# Side-chain replacements in a nanobody modelled against a bacterial ferredoxin subunit

The starting design is a 112-residue nanobody set against a strand-and-loop surface of a bacterial non-heme iron oxygenase ferredoxin subunit. All structures and effects on binding are computed, not measured.

Target: MARFVKVADVGEVPPGTVKLVFVEGFPVALYNVEGQVYATDDTCTHDEASMSEGKLTGPVIKCYLHGAEYDVRTGKVLRMPAVAPLNTHAVKVEGKEIWVSLDGQGQGGGSL

Starting design: EVQLVESGGGLVQAGGSLRLSCVASGITRLSGAIAWYRQPPGNERDWVATIYSKTIYYADSVKGRFTVSRDNAKNTLYLQMNSLEPEDTATYYCWDFLREIWGQGTLVTVSS

Backbone model:
């Protein structure tokens, strides 16, 4: 079974926002896209920039340092200079709590 | 070839202090996303602290006792450990989140 770790309450990630959390010491970005919470590695695959310090527009996160863009739902690269996708992580929402597991990739976000 | 080498471990009495170093070689600058972990004898590896985007995050068990710093000119990450307890006995590792590499570890033994 996948191991989930509580990382935040739902109120900490309002719609349209990105939040940095740590899952067993690993920096992970949480994104609220219209009530759906997604998770990726927080570190840009092109450089060391924090995705949570970037700009979220819809499902698209833009890295502040070199302008790489990714779809947060899939980790897919949408704009150079990035060439490798972001790792995505499983999210579940139970009650008012957001939980993340690093054991899997490609699971969709959790409904708030 | 990028390598991380920990040093500074040893035997210390409870209440004592020790400073660990993690030297990165094979790169021109230290990663901006790097962490200390530790593995107690016979146990799983535990998170200690992460320096990320110039902010330092600590596990609750070490807050107020351990301090992370870095010297970019020497490509070195430091862990200053104060008020050591027998429960801090472990092999200490550094981890580079960008390059996904571990150091070889340095043993810290805290005797009562």

Residues are numbered sequentially along each chain, not by an antibody scheme. The binder's CDR1 meets target E48 through a salt bridge from R29 and hydrogen bonds from S31 and G32. In CDR2, Y52 lies against target L20, F22 and P27 and hydrogen-bonds to D42 and T43, while T50 and Y57 also touch F22. CDR3 covers target F26 with W95 and F97 and reaches E48 with L98. Framework residues Y37 and W47 sit along target E24 to F26.

## 1. R29F/Y57D

R29F/Y57D is predicted to weaken binding, and the variant cannot be placed reliably. It removes the CDR1 salt bridge to target E48 and swaps the CDR2 ring beside target F22 for a carboxylate. Either could be responsible, and the starting sequence remains the working design.

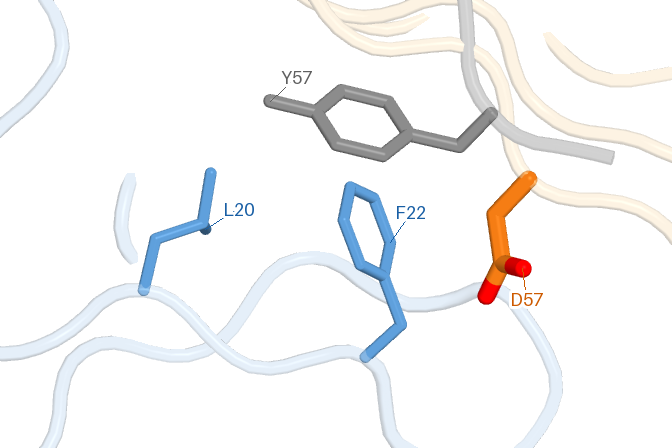
Y57D near target L20 and F22, with the old side chain gray, the new one orange and target residues blue. Throughout, dashed lines are the polar contacts of just the one model drawn; the text goes by what most predictions agree on, which may be fewer bonds.

## 2. T55I/Y57V

Applied to the working design, T55I/Y57V favors predicted binding. In CDR2, I55 reaches target F22, which T55 did not steadily touch, and V57 maintains the tyrosine's contact with it. Aliphatic side chains plausibly suit this nonpolar ring. Both replacements are carried forward.

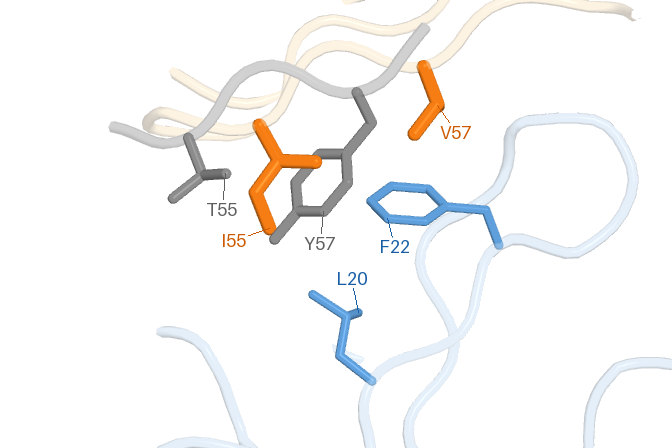
T55I and Y57V beside target L20 and F22.

## 3. G32Q/F97H/E100N

The G32Q/F97H/E100N variant shows reduced predicted binding and is dropped. N100 removes a like charge near target D41, and H97 hydrogen-bonds to D41 but leaves G25 and P27. The pose shifts, and binder positions 31 and 32 lose their hydrogen bonds to target E48, which may outweigh the gains.

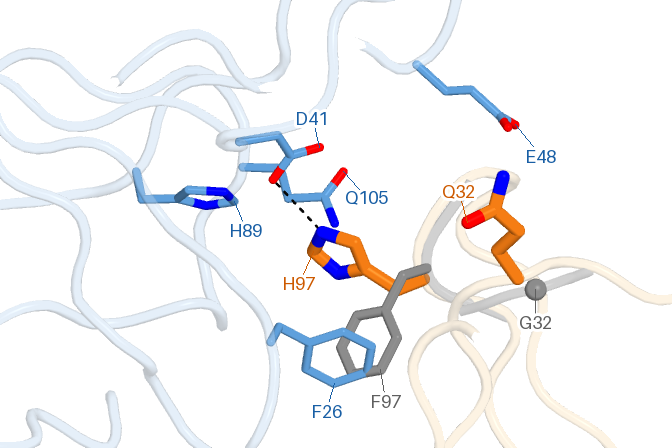
G32Q and F97H near target F26, D41 and E48, with the old binder overlaid on the new pose.

## 4. V57D

V57D greatly weakens modelled binding, leaving no dependable pose, so valine stays. V57 rests against target F22, and a carboxylate there would probably lose water without gaining a partner. The same cost may contribute in variant 1.

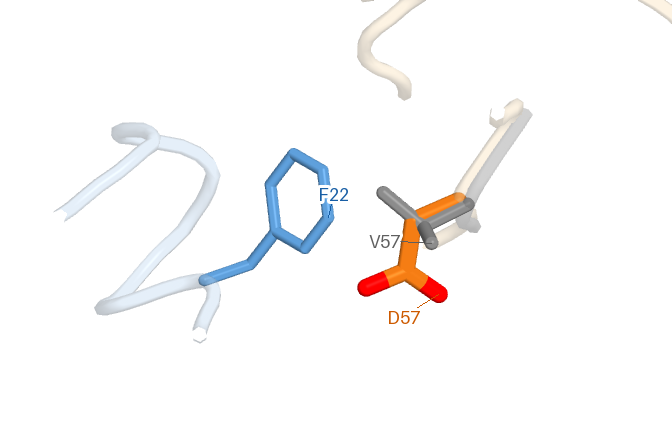
V57D beside target F22.

## 5. F97Y

F97Y disfavors predicted binding and is not kept. The tyrosine still touches target F26 and P27 and adds a hydrogen bond to D41, but leaves G25, while binder Y37 loses its bond to the target E24 backbone. As in variant 3, a bond to D41 does not appear to repay the contacts lost.

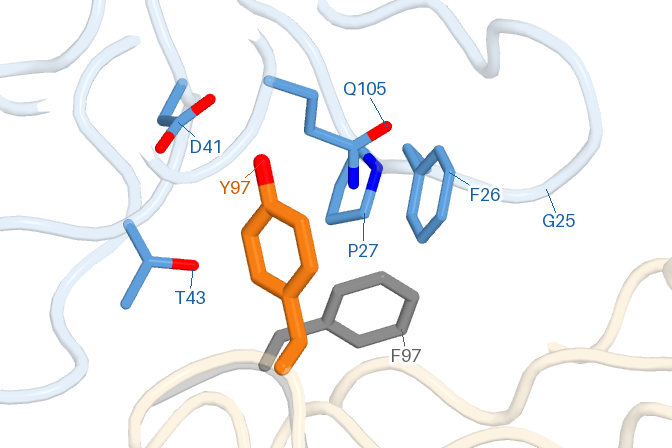
F97Y among target G25, F26, P27 and D41.

## 6. Y52K/F97R/L98D

The Y52K/F97R/L98D variant shows sharply reduced predicted binding, with no trustworthy pose, and is discarded. Charges replace the rings that covered target L20, F22, F26 and P27, and an acid replaces the leucine beside target E48. Each is a plausible liability, but none is isolated.

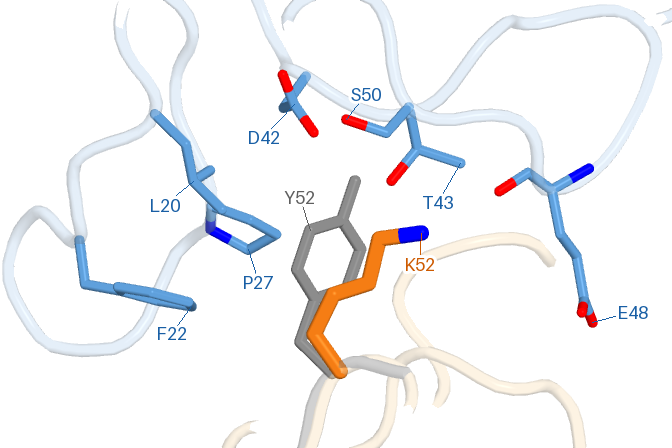
Y52K near target F22, P27, D42 and T43, with the variant overlaid on the earlier pose.

## 7. G32Q/S53F

G32Q/S53F is predicted to strengthen binding. Q32 keeps the backbone hydrogen bond to target E48 and now also lies against it. F53 reaches target A49, where serine had no stable contact. This added coverage apparently outweighs the loss of binder S31's bond to E48 and Y37's contacts with target E24 and F26. Both replacements join the working design.

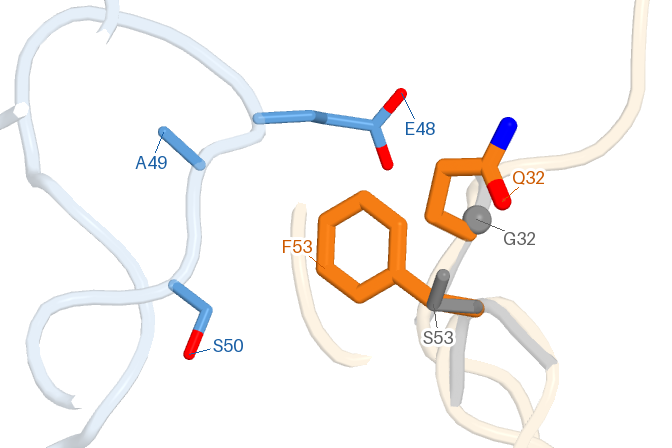
G32Q and S53F at target E48, A49 and S50.

## 8. L98R

L98R favors modelled binding and is retained. Leucine touched only target E48, whereas arginine extends along both D47 and E48. No salt bridge appears in this model, but a long, positive side chain likely complements the acidic loop.

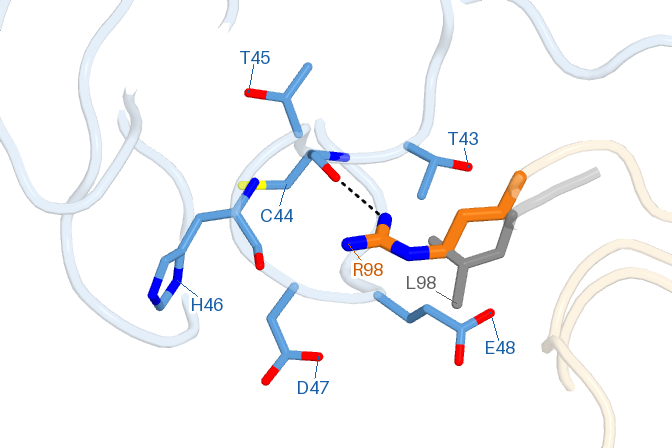
L98R beside target D47 and E48.

## 9. R29M/S31R/V57Y

The R29M/S31R/V57Y variant shows much weaker predicted binding and is dropped. The salt bridge to target E48 disappears, and R31 finds no lasting partner. The binder adopts a different pose, with Y57 in the site Y52 held between target L20, F22, P27, D42 and T43. These new contacts therefore look like a substitute for existing ones.

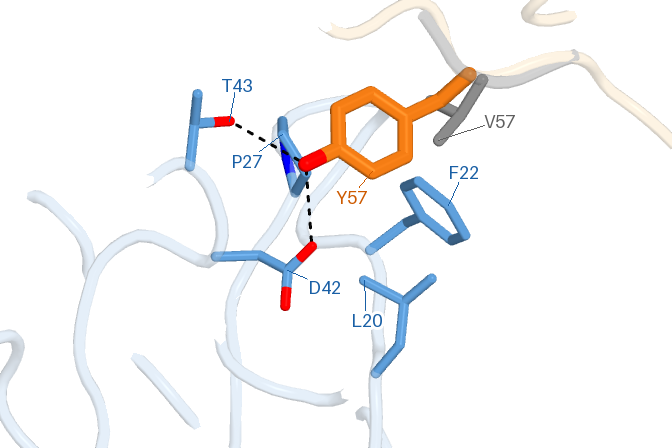
V57Y at target L20, F22, P27, D42 and T43, with the old binder overlaid on the new pose.

## 10. F53N/R98W

F53N/R98W weakens predicted binding and is not adopted. N53 loses touch with target A49. W98 spreads over target T43, T45, D47 and E48 but has no positive charge. Its wider footprint seems insufficient to offset the lost ring, the lost charge or both.

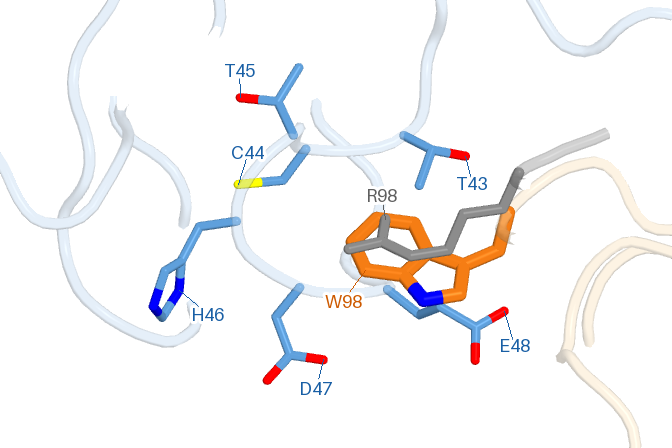
R98W along target T43, T45, D47 and E48.

## 11. Y52E/F53I/V57T

Applied to the working design, Y52E/F53I/V57T strongly disfavors predicted binding and is set aside. I53 touches target E48 and A49, T57 stays on F22, and binder R98 gains a salt bridge to E48. E52 still hydrogen-bonds to target T43, but abandons L20 and F22 and brings a negative charge close to D42. That is the likeliest cause, though it is not tested alone.

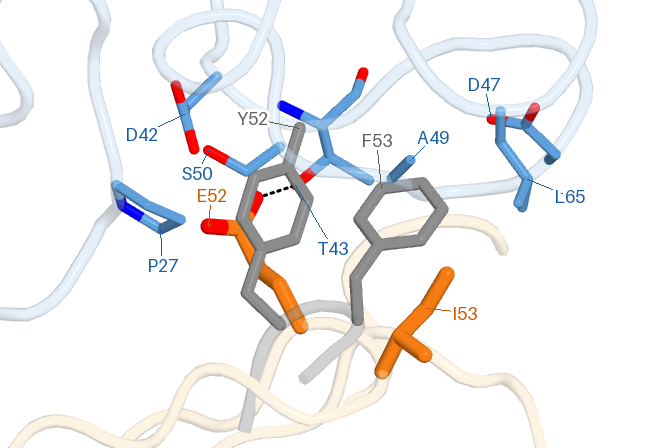
Y52E and F53I near target P27, D42, T43 and A49, with the old binder overlaid on the new pose.

## 12. A33F/F97H/E100N

The A33F/F97H/E100N variant shows improved predicted binding, and all three replacements are kept. A33 only grazed target E48, whereas F33 lies against F26 and P27. H97 keeps the contact with target F26 and adds T43, and position 100 has no stable contact before or after. F97H/E100N also appears in the weaker variant 3, which suggests that its effect depends on neighbors such as F33.

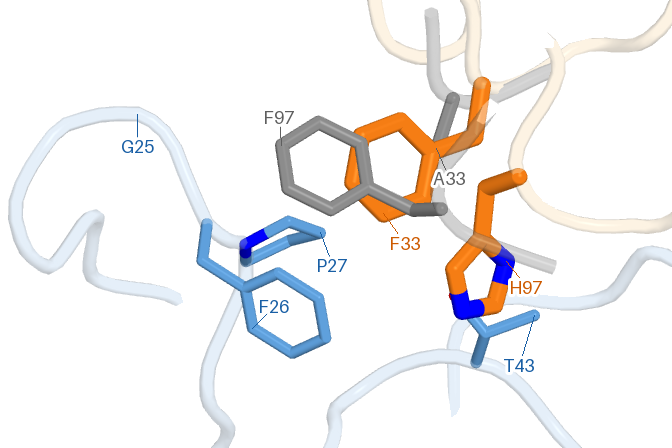
A33F and F97H at target F26, P27 and T43.

## 13. R29H/Y52I/H97L

R29H/Y52I/H97L is predicted to weaken binding greatly and gives no reliable pose, so the working design stands. It removes the arginine paired with target E48, the hydroxyl facing D42 and T43, and the ring beside F26. Every variant lacking Y52 fares far worse, although each carries other changes.

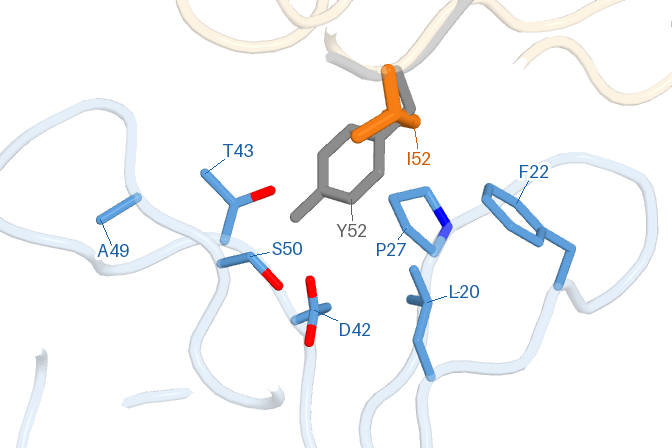
Y52I near target F22, P27, D42 and T43, with the variant overlaid on the earlier pose.

## 14. I55R

I55R is roughly neutral for predicted binding, and isoleucine stays. Both residues touch target F22. Arginine's long hydrocarbon stem may stand in for isoleucine while its charge remains in water.

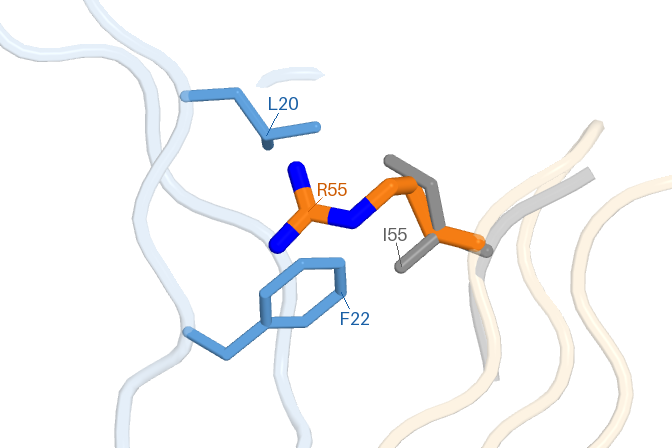
I55R beside target L20 and F22.

## 15. F53L/I55V

The F53L/I55V variant shows reduced modelled binding and is not kept. F53 lies against target E48 and A49, while L53 only brushes E48 and S50. V55 still reaches target F22. Poorer coverage of the loop is a likely explanation, but the smaller valine may contribute.

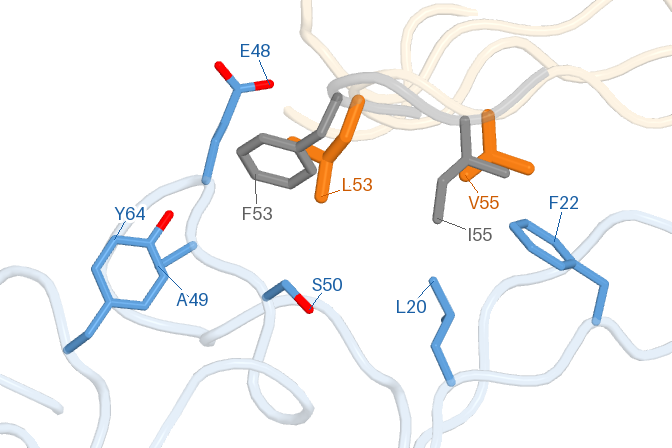
F53L and I55V near target F22, E48, A49 and S50.

## 16. F33V

F33V markedly weakens predicted binding, so phenylalanine stays. Valine touches target P27 but no longer F26, and binder H97 loses target T43. Binder W95 gains contact with F26, apparently without compensating. This isolated replacement points to a need for a large ring at position 33.

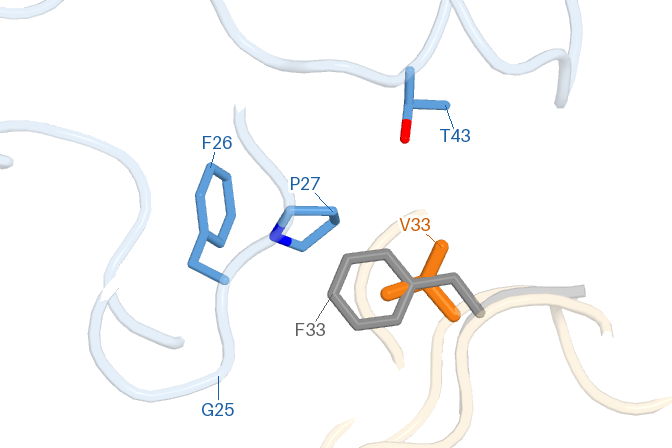
F33V beside target F26, P27 and T43.

## 17. R29S/S31N/F33L

R29S/S31N/F33L disfavors predicted binding and is dropped. S29 gives up the salt bridge to target E48, although N31 makes closer contact there. L33, like valine, reaches target P27 but not F26, with the same changes at binder W95 and H97. The contacts do not clearly explain why this loss is smaller than with F33V.

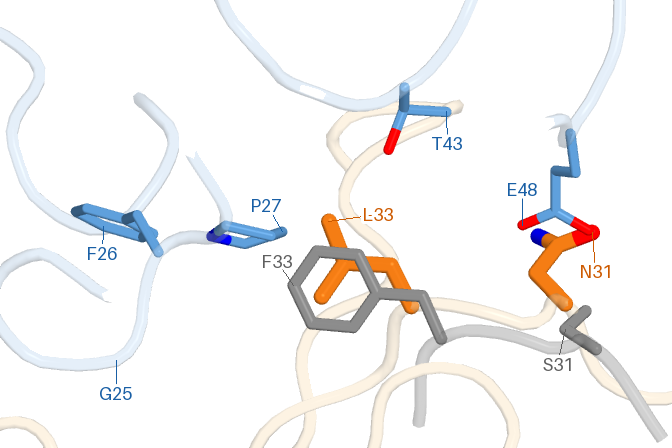
S31N and F33L near target F26, P27 and E48.

## The final design and what the target favors

The best design is variant 12, which carries G32Q/A33F/S53F/T55I/Y57V/F97H/L98R/E100N. Its interface is modelled with confidence, and its predicted binding is far better than that of the starting design.

Final design: EVQLVESGGGLVQAGGSLRLSCVASGITRLSQFIAWYRQPPGNERDWVATIYFKIIVYADSVKGRFTVSRDNAKNTLYLQMNSLEPEDTATYYCWDHRRNIWGQGTLVTVSS

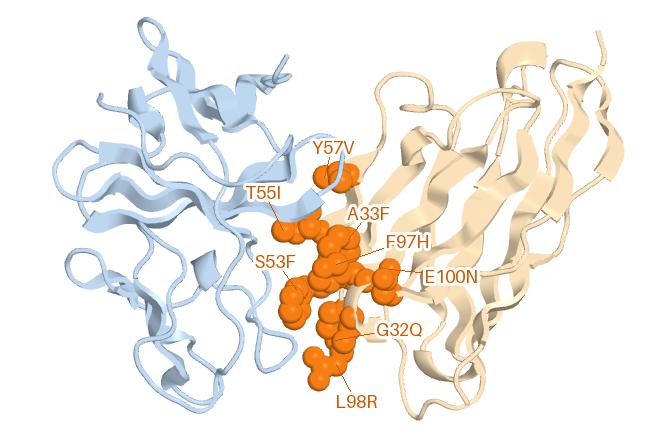
The final complex, with the target pale blue, the binder pale orange and side chains that differ from the start as orange spheres.

On the target's nonpolar patch, the predictions favor aromatic rings: F33 against target F26 and P27, and Y52 across L20, F22 and P27 with hydrogen bonds to D42 and T43. Beside target F22, they favor valine at binder position 57 and accept isoleucine or arginine at 55. H97 is accommodated at target F26 when F33 is present, and binder W47 and T50 hold the edge at target E24 and G25.

At the target's acidic loop, they favor positive charge and close coverage. In the final model, binder R29 forms a salt bridge with E48 and R98 with D47, while Q32 bonds to E48 through its backbone and F53 covers E48 and A49.

The predictions argue against acids facing target F22 or D42, a small side chain at binder position 33, and trading established contacts for a bond to target D41. They also discourage replacing binder R29, Y52 or F53, although that evidence comes only from combined replacements.